The target was a blue (type 1) copper domain-containing protein from Halobacteria, possibly just one domain of it.

Target sequence: MKGAAGFDGSVADETDAKSPTVKVGAQSEKGPYAFDPAVIRVSTGTEVTWQWTGKGSVHNVVAKGGAFSSGDPVSDASATYSHTFEESGTYLYYCDPHRSLGMKGAVVVEK

Starting nanobody binder, numbered sequentially like the target: QVQLQESGGGLVQAGGSLRLSCAASGNISSIYEIGWYRQAPGKEREFVAAITIYGSTYYADSVKGRFTISRDNAKNTVYLQMNSLKPEDTAVYYCASIGNGYWGQGTQVTVSS

Modelled complex:
Amino acid sequence: MKGAAGFDGSVADETDAKSPTVKVGAQSEKGPYAFDPAVIRVSTGTEVTWQWTGKGSVHNVVAKGGAFSSGDPVSDASATYSHTFEESGTYLYYCDPHRSLGMKGAVVVEK
Amino acid sequence: QVQLQESGGGLVQAGGSLRLSCAASGNISSIYEIGWYRQAPGKEREFVAAITIYGSTYYADSVKGRFTISRDNAKNTVYLQMNSLKPEDTAVYYCASIGNGYWGQGTQVTVSS
Repeated sequence: MKGAAGFDGSVADETDAKSPTVKVGAQSEKGPYAFDPAVIRVSTGTEVTWQWTGKGSVHNVVAKGGAFSSGDPVSDASATYSHTFEESGTYLYYCDPHRSLGMKGAVVVEK
Repeated sequence: QVQLQESGGGLVQAGGSLRLSCAASGNISSIYEIGWYRQAPGKEREFVAAITIYGSTYYADSVKGRFTISRDNAKNTVYLQMNSLKPEDTAVYYCASIGNGYWGQGTQVTVSS
């Protein structure tokens, strides 16, 4: 997670959450170019929902390696994207438009 | 602490072109992304295009292929080249320093049929 905007080095433990959420376009030192929480830990079978703040022009959620993608970048504050994580592992992802600004995150999936 | 000044708006016939300029001053080092938004009468403000300090550009689907955003770092100015204009493009166009929420006062673009 080096260089991730808004990342403070901590992992949000959501292993007990049924429907954890991540903000898309959360405030960082550079502006609304962060995922918040930047790193979450969930149990296998968890559906994670990304919720757009509507700030920071356009954003998307794209997994490194292509395991999941929210598609074309959008700006609407009502936009959401969900993905269910069936297998344990660490899934790195980024916002395509703002990758160079450090807009990236991770989902750590445990049994 | 960031000031943005738009210019280049006006009246143009459908199919024509205009170039908008957004000159930035003040705390330039705080600017990571400059964008254009537009608002037509009776409608909500909508995203048009943006450019980051690293040169990445993004466009609304309605303007892709017709509009080009660019920047001149020496002049601290971002441009929006608008080609193949349609009456639907009629709006007040606003420049924004997106990351810190500073906006210009807007420039009117009117496209006649």

All structures and binding effects here were computed rather than measured, so they may be mistaken.

## Variant 1: position 56

Proline in place of the binder's Ser56 was predicted to reduce affinity. This CDR2 serine had only grazed the target's Pro97 and Ser100, yet the variant had no reliable pose. Proline may have strained the loop's backbone.

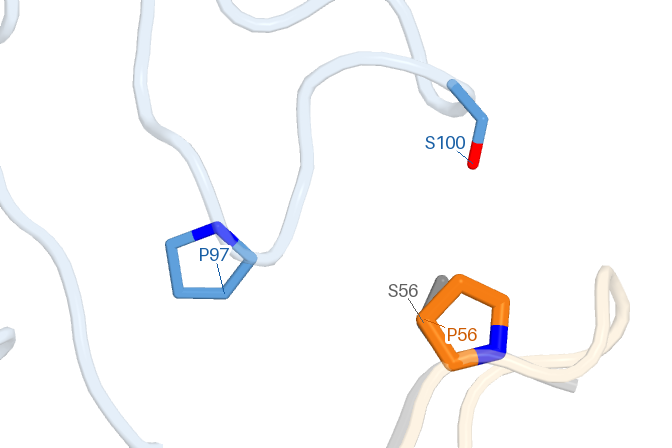
Proline in place of Ser56 near target Pro97 and Ser100, with the old side chain gray, the new one orange and target residues blue. Dashes in these pictures mark polar contacts in a single prediction; the text goes by what most predictions agree on, which may be fewer bonds.

## Variant 2: positions 98 and 99

When glutamate went in place of Ile98 and aspartate in place of Gly99, both in CDR3, predicted affinity fell sharply. Ile98 had rested against target Gly56 and Ser57, while the Gly99 backbone hydrogen-bonded to target Tyr33. No dependable complex emerged, and this pair alone could not show which mutation was responsible.

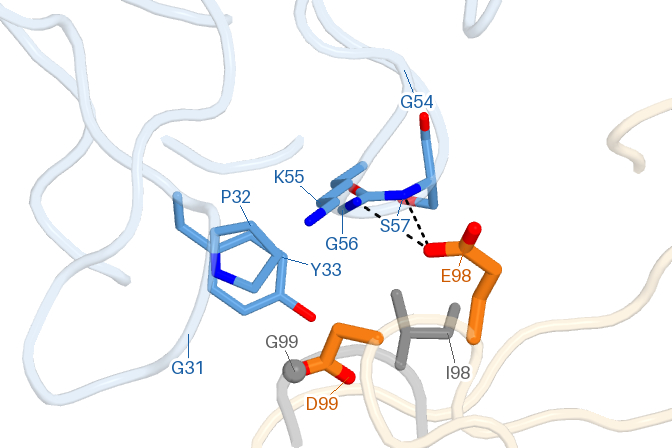
Glutamate 98 and aspartate 99 beside target Tyr33, Gly56 and Ser57.

## Variant 3: positions 58 and 99

With phenylalanine in place of Tyr58 and serine in place of Gly99, the binder was expected to prove far inferior. Tyr58, in CDR2, had covered target Val58 and Pro97 and hydrogen-bonded to the Asp96 backbone. The new pose was uncertain. Phenylalanine lacks the hydroxyl for that bond, and serine may have crowded a spot suited to glycine.

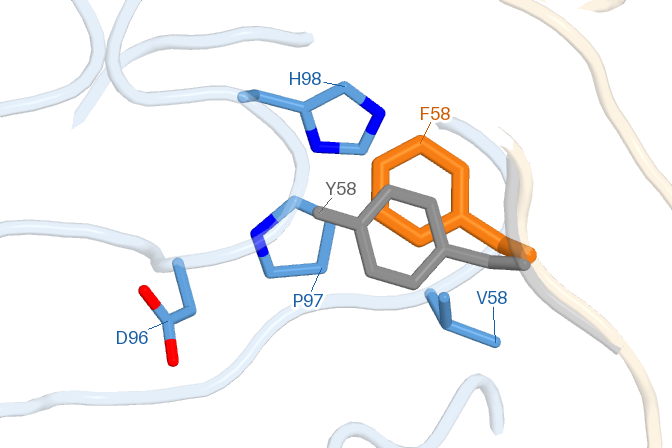
Phenylalanine in place of Tyr58, overlaid near target Val58, Asp96 and Pro97.

## Variant 4: positions 33 and 98

The calculations indicated that aspartate in place of Glu33, with leucine in place of Ile98, strongly disfavored complex formation. Glu33, in CDR1, had hydrogen-bonded to target Tyr33, Ser57 and His98. The variant could not be placed with confidence. Aspartate, one carbon shorter, may have fallen short of those partners, although leucine's different branching could also have mattered beside target Gly56 and Ser57.

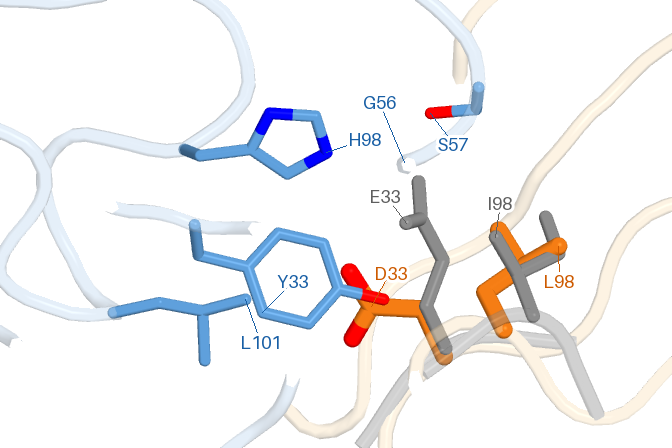
Aspartate 33 and leucine 98, overlaid near target Tyr33, Ser57 and His98.

## Variant 5: positions 55 and 101

Aspartate in place of Gly55, with asparagine in place of Gly101, was predicted to be about neutral for affinity. Neither the CDR2 nor the CDR3 position touched the target consistently before or after, which probably explained the tolerance. The starting sequence remained the working design.

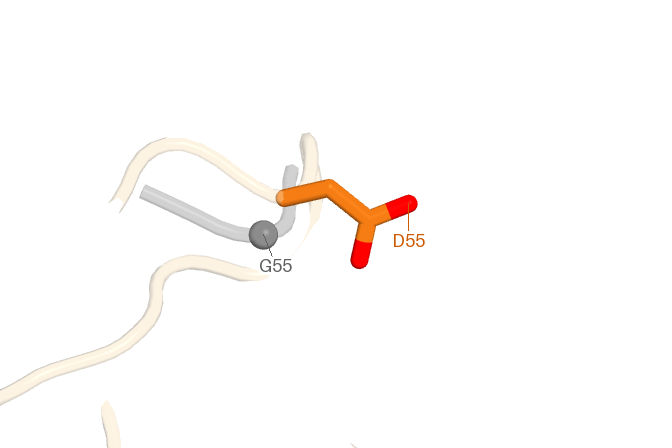
Aspartate in place of Gly55, with no target residue close enough to draw.

## Variant 6: position 58

When alanine went in place of Tyr58, predicted affinity fell, and no trustworthy pose remained. A lone methyl group probably could not replace the ring's coverage of target Val58 and Pro97, and it offered no hydrogen bond to the Asp96 backbone.

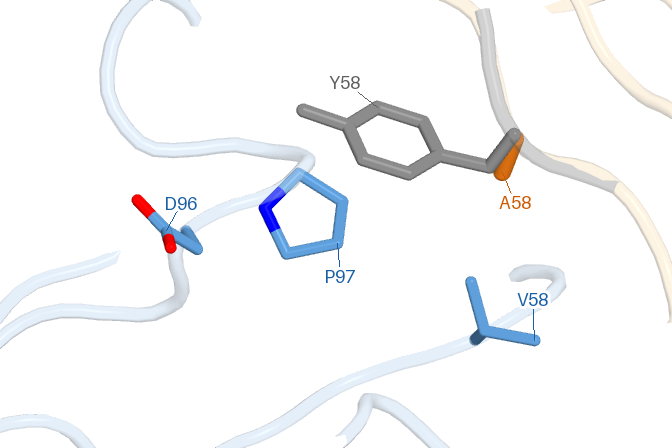
Alanine in place of Tyr58, overlaid near target Val58, Asp96 and Pro97.

## Variant 7: positions 32 and 99

With arginine in place of Tyr32 and leucine in place of Gly99, the model suggested a much weaker binder. Tyr32, in CDR1, had lain against target Lys30 and Leu101. The new arrangement was unresolved, but arginine could have been repelled by that lysine, and leucine could have been too bulky beside target Tyr33.

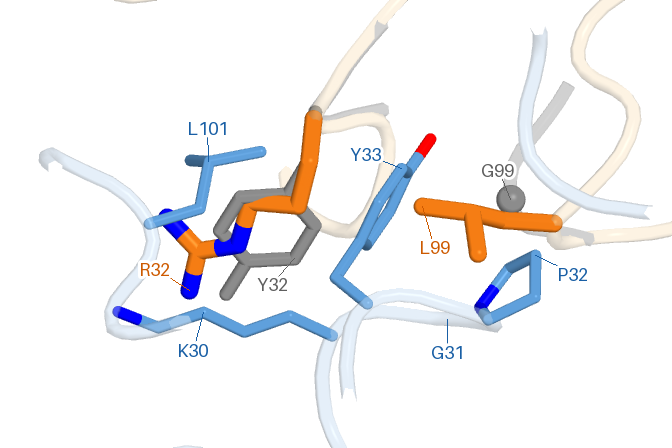
Arginine 32 and leucine 99, overlaid near target Lys30, Tyr33 and Leu101.

## Variant 8: positions 54 and 58

By calculation, lysine in place of Tyr54 and phenylalanine in place of Tyr58 heavily disfavored the complex, leaving no credible pose. Tyr54, in CDR2, had leaned on Ser100 and Leu101 in a target helix. A flexible, charged lysine plausibly suited that leucine poorly, but the missing hydroxyl at binder position 58 was also a suspect.

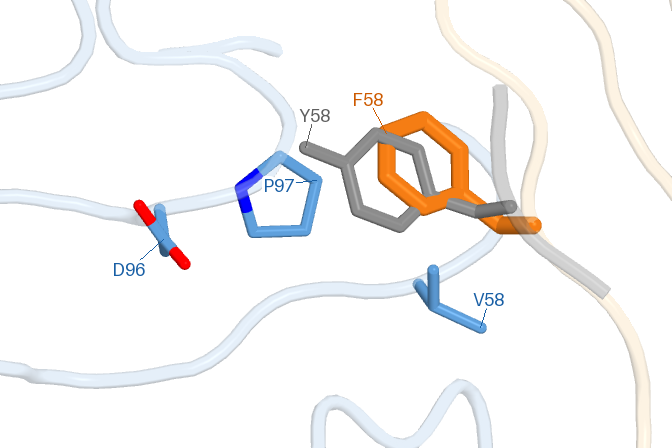
Phenylalanine in place of Tyr58 beside target Val58, Asp96 and Pro97.

## Variant 9: positions 56 and 58

Alanine in place of Ser56, with arginine in place of Tyr58, greatly reduced predicted affinity. The complex was too uncertain to read contacts from. The serine had contributed little contact, so the likelier cause was a charge where tyrosine had covered the target's nonpolar Val58 and Pro97, though neither mutation was isolated.

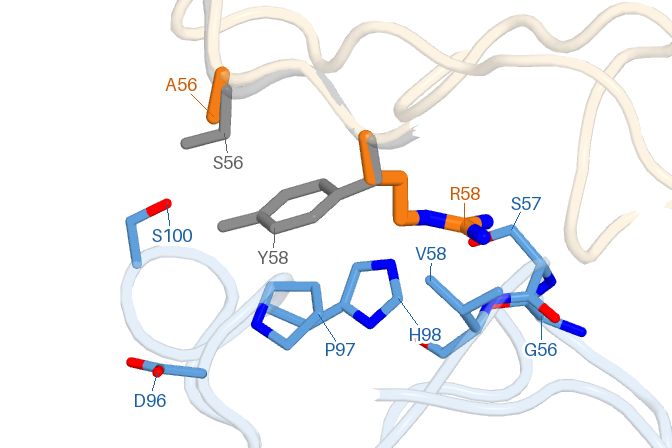
Alanine 56 and arginine 58, overlaid near target Val58, Pro97 and Ser100.

## Variant 10: position 98

When glutamate alone went in place of Ile98, predicted affinity rose. Isoleucine had simply rested on target Gly56 and Ser57, whereas glutamate hydrogen-bonded to both backbones and lay against Lys55. A carboxylate suits a loop with exposed backbone amides, which apparently outweighed losing the bond from binder Gly99 to target Tyr33. This became the working design, and it pointed to aspartate 99 as the liability in variant 2.

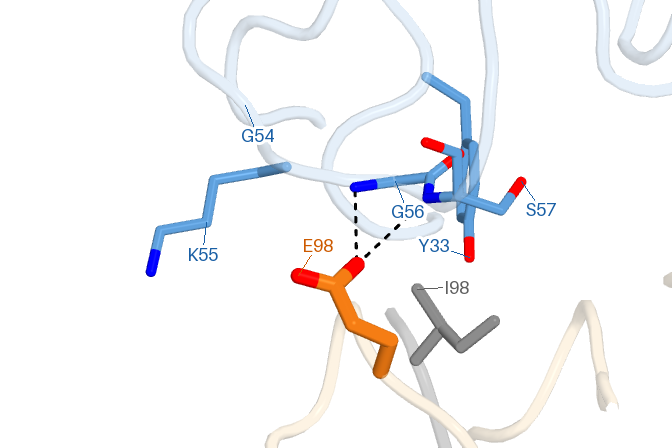
Glutamate in place of Ile98 beside target Lys55, Gly56 and Ser57.

## Variant 11: position 56

With tyrosine in place of Ser56, the binder was expected to prove roughly equivalent. In the working design, the serine hydrogen-bonded to target Ser100. Tyrosine instead settled against target Asp96 and Pro97 and hydrogen-bonded to Asp96, including its backbone, while binder Tyr58 lost touch with Pro97. Gains and losses seemed to cancel, and the mutation was not kept.

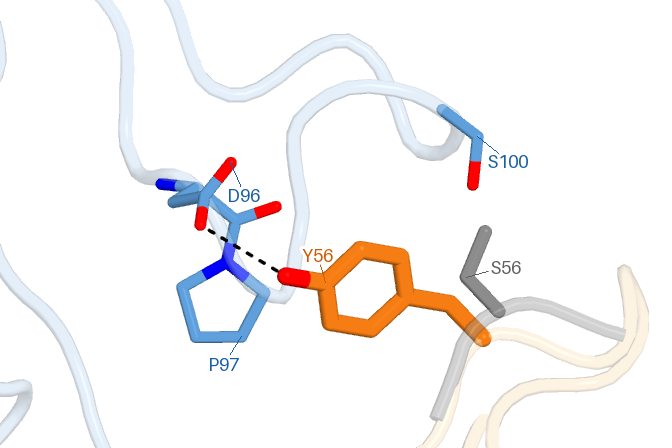
Tyrosine in place of Ser56 beside target Asp96, Pro97 and Ser100.

## Variant 12: positions 32 and 58

The calculations indicated that glutamine in place of Tyr32 and isoleucine in place of Tyr58 disfavored binding. Glutamine kept the contacts with target Lys30 and Leu101. Isoleucine held Pro97 and reached His98 but gave up the target's Val58 and Pro73, and binder Glu98 lost its bond to the target's Ser57 backbone. Those losses may have accounted for the decline.

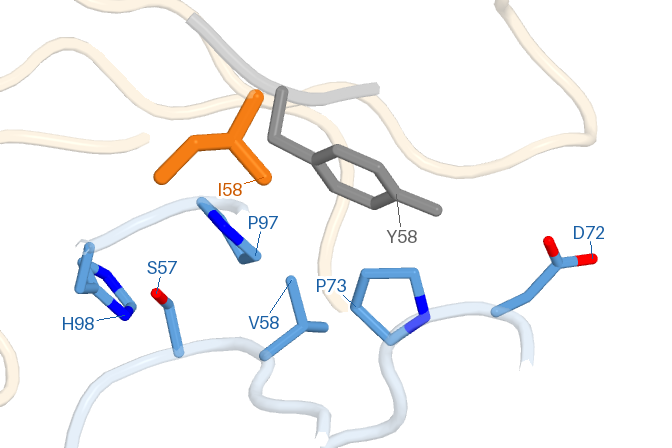
Isoleucine in place of Tyr58 near target Val58, Pro73, Pro97 and His98.

## Variant 13: position 54

Valine in place of Tyr54 lowered predicted affinity. Unlike the ring, which reached target Ser100 and Leu101, the short valine made no steady contact. Binder Glu33 also lost its hydrogen bond to target Tyr33 and its packing against Tyr33 and His98, suggesting that Tyr54 helped seat the wider interface. A new contact between framework Phe47 and target Ser75 evidently did not compensate.

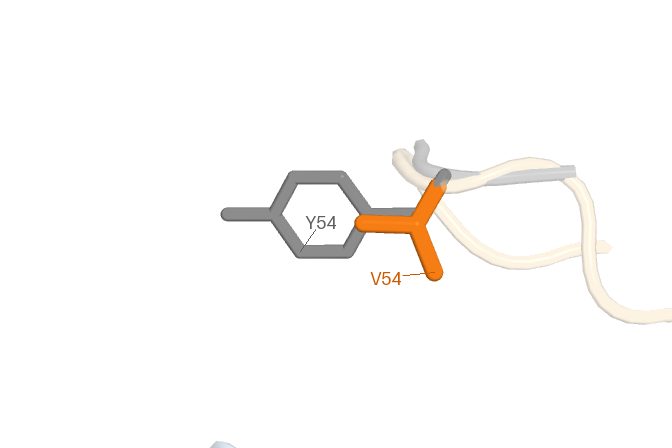
Valine in place of Tyr54, with the old binder overlaid and no target residue close enough to draw.

## Variant 14: positions 56 and 58

When tyrosine went in place of Ser56 and threonine in place of Tyr58, predicted affinity climbed. Tyr56 traded the bond to target Ser100 for packing against Asp96 and Pro97. Thr58 kept target Val58 and Pro97 but let go of Pro73, and binder Thr52 left target Leu101. Since Tyr56 alone had been neutral, the smaller neighbor perhaps let both residues share Pro97, though threonine was never tried alone. Both mutations joined the working design.

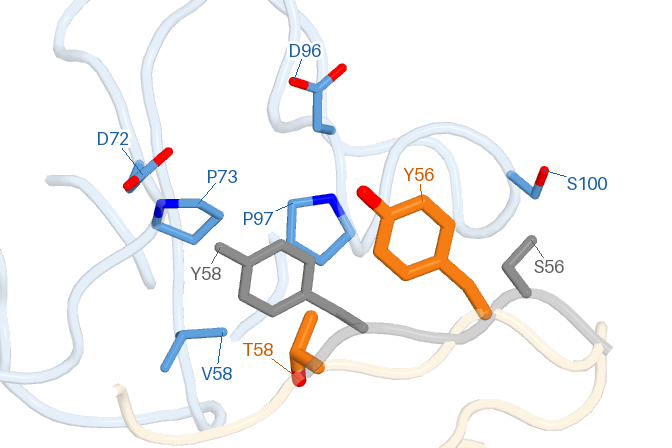
Tyrosine 56 and threonine 58 beside target Val58, Asp96 and Pro97.

## Variant 15: position 56

With arginine in place of Tyr56, the binder was predicted to be far poorer, and its pose became unreliable. Arginine might in principle have paired with target Asp96, but the tyrosine's flat face against Asp96 and Pro97 was apparently worth more.

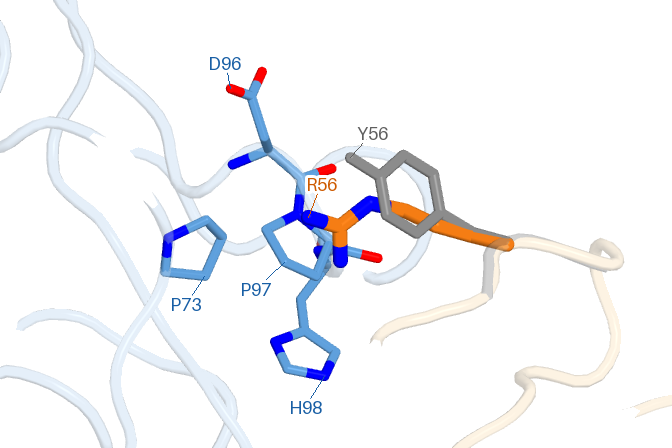
Arginine in place of Tyr56, overlaid near target Asp96 and Pro97.

## Variant 16: positions 56 and 99

Modelling indicated that arginine in place of both Tyr56 and Gly99 strongly disfavored the complex. Gly99 had by then only brushed target Gly31, Pro32 and Tyr33. No convincing pose was found, but arginine 56 had done that by itself, so little could be inferred about position 99.

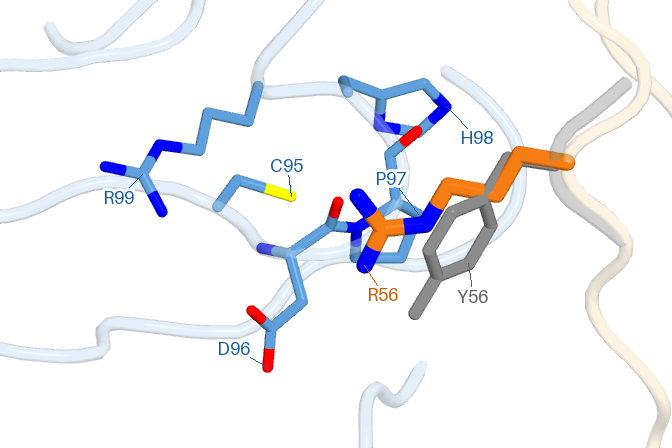
Arginine in place of Tyr56, overlaid near target Asp96, Pro97 and Arg99.

## Variant 17: positions 32 and 101

Valine in place of Tyr32, with asparagine in place of Gly101, enhanced predicted affinity. Valine kept target Leu101 and exchanged Lys30 for Tyr33, a suitably hydrophobic pair of neighbors. Framework Tyr37 gained a hydrogen bond to the target's Ser57 backbone, and binder Glu98 gained contact with target Pro32. Asn101 had no steady target contact, so a closer fit around valine was the likelier, though unproven, explanation. Both mutations were carried forward.

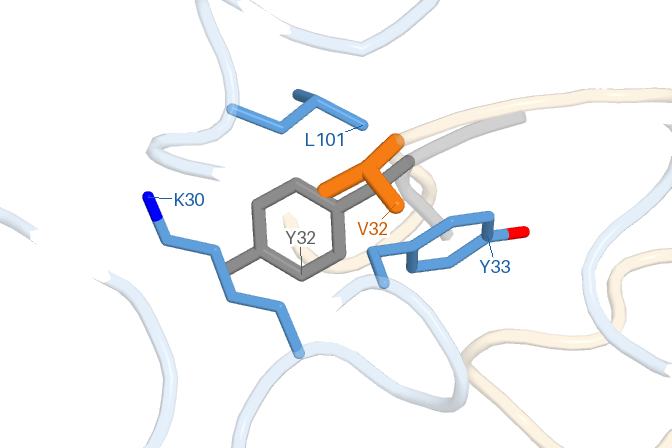
Valine in place of Tyr32 near target Lys30, Tyr33 and Leu101.

## Variant 18: position 58

When glutamate went in place of Thr58, predicted affinity dropped steeply and no secure pose was left. Threonine had sat against target Val58 and Pro97, where a carboxylate would probably have lost water without gaining a partner. The working design stayed unchanged.

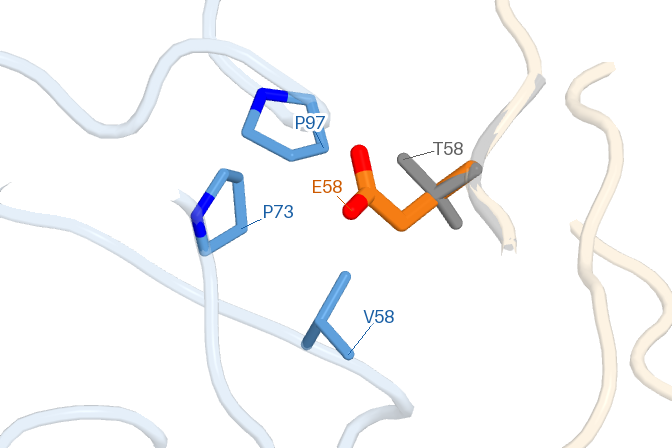
Glutamate in place of Thr58, overlaid near target Val58, Pro73 and Pro97.

## What the predictions favored

The best design overall was variant 17, carrying Val32, Tyr56, Thr58, Glu98 and Asn101. It had a confidently modelled interface and was predicted to bind far better than the start.

Final sequence: QVQLQESGGGLVQAGGSLRLSCAASGNISSIVEIGWYRQAPGKEREFVAAITIYGYTTYADSVKGRFTISRDNAKNTVYLQMNSLKPEDTAVYYCASEGNNYWGQGTQVTVSS

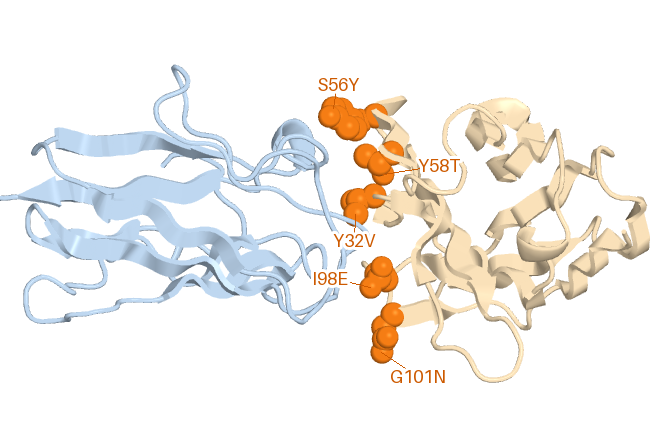
The final complex, with the target pale blue, the binder pale orange and the changed side chains as orange spheres.

The predictions favored two glutamates as polar anchors: binder Glu33 reaching target Tyr33, Ser57 and His98, and binder Glu98 gripping the backbone of target Gly56 and Ser57. Framework Tyr37 and Phe47 added support around target Ser57 and Val58.

Around these, the models preferred uncharged packing: a compact hydrophobe at binder position 32 against target Tyr33 and Leu101, an aromatic at 54 against Ser100 and Leu101, and tyrosine at 56 paired with threonine at 58 over Asp96, Pro97 and Val58.

They argued against proline or arginine at binder position 56, a charge at 58 and a short side chain at 54. Shortening Glu33, putting a positive charge at 32 or 54, and replacing Gly99 also looked risky, although those mutations only ever came paired with others.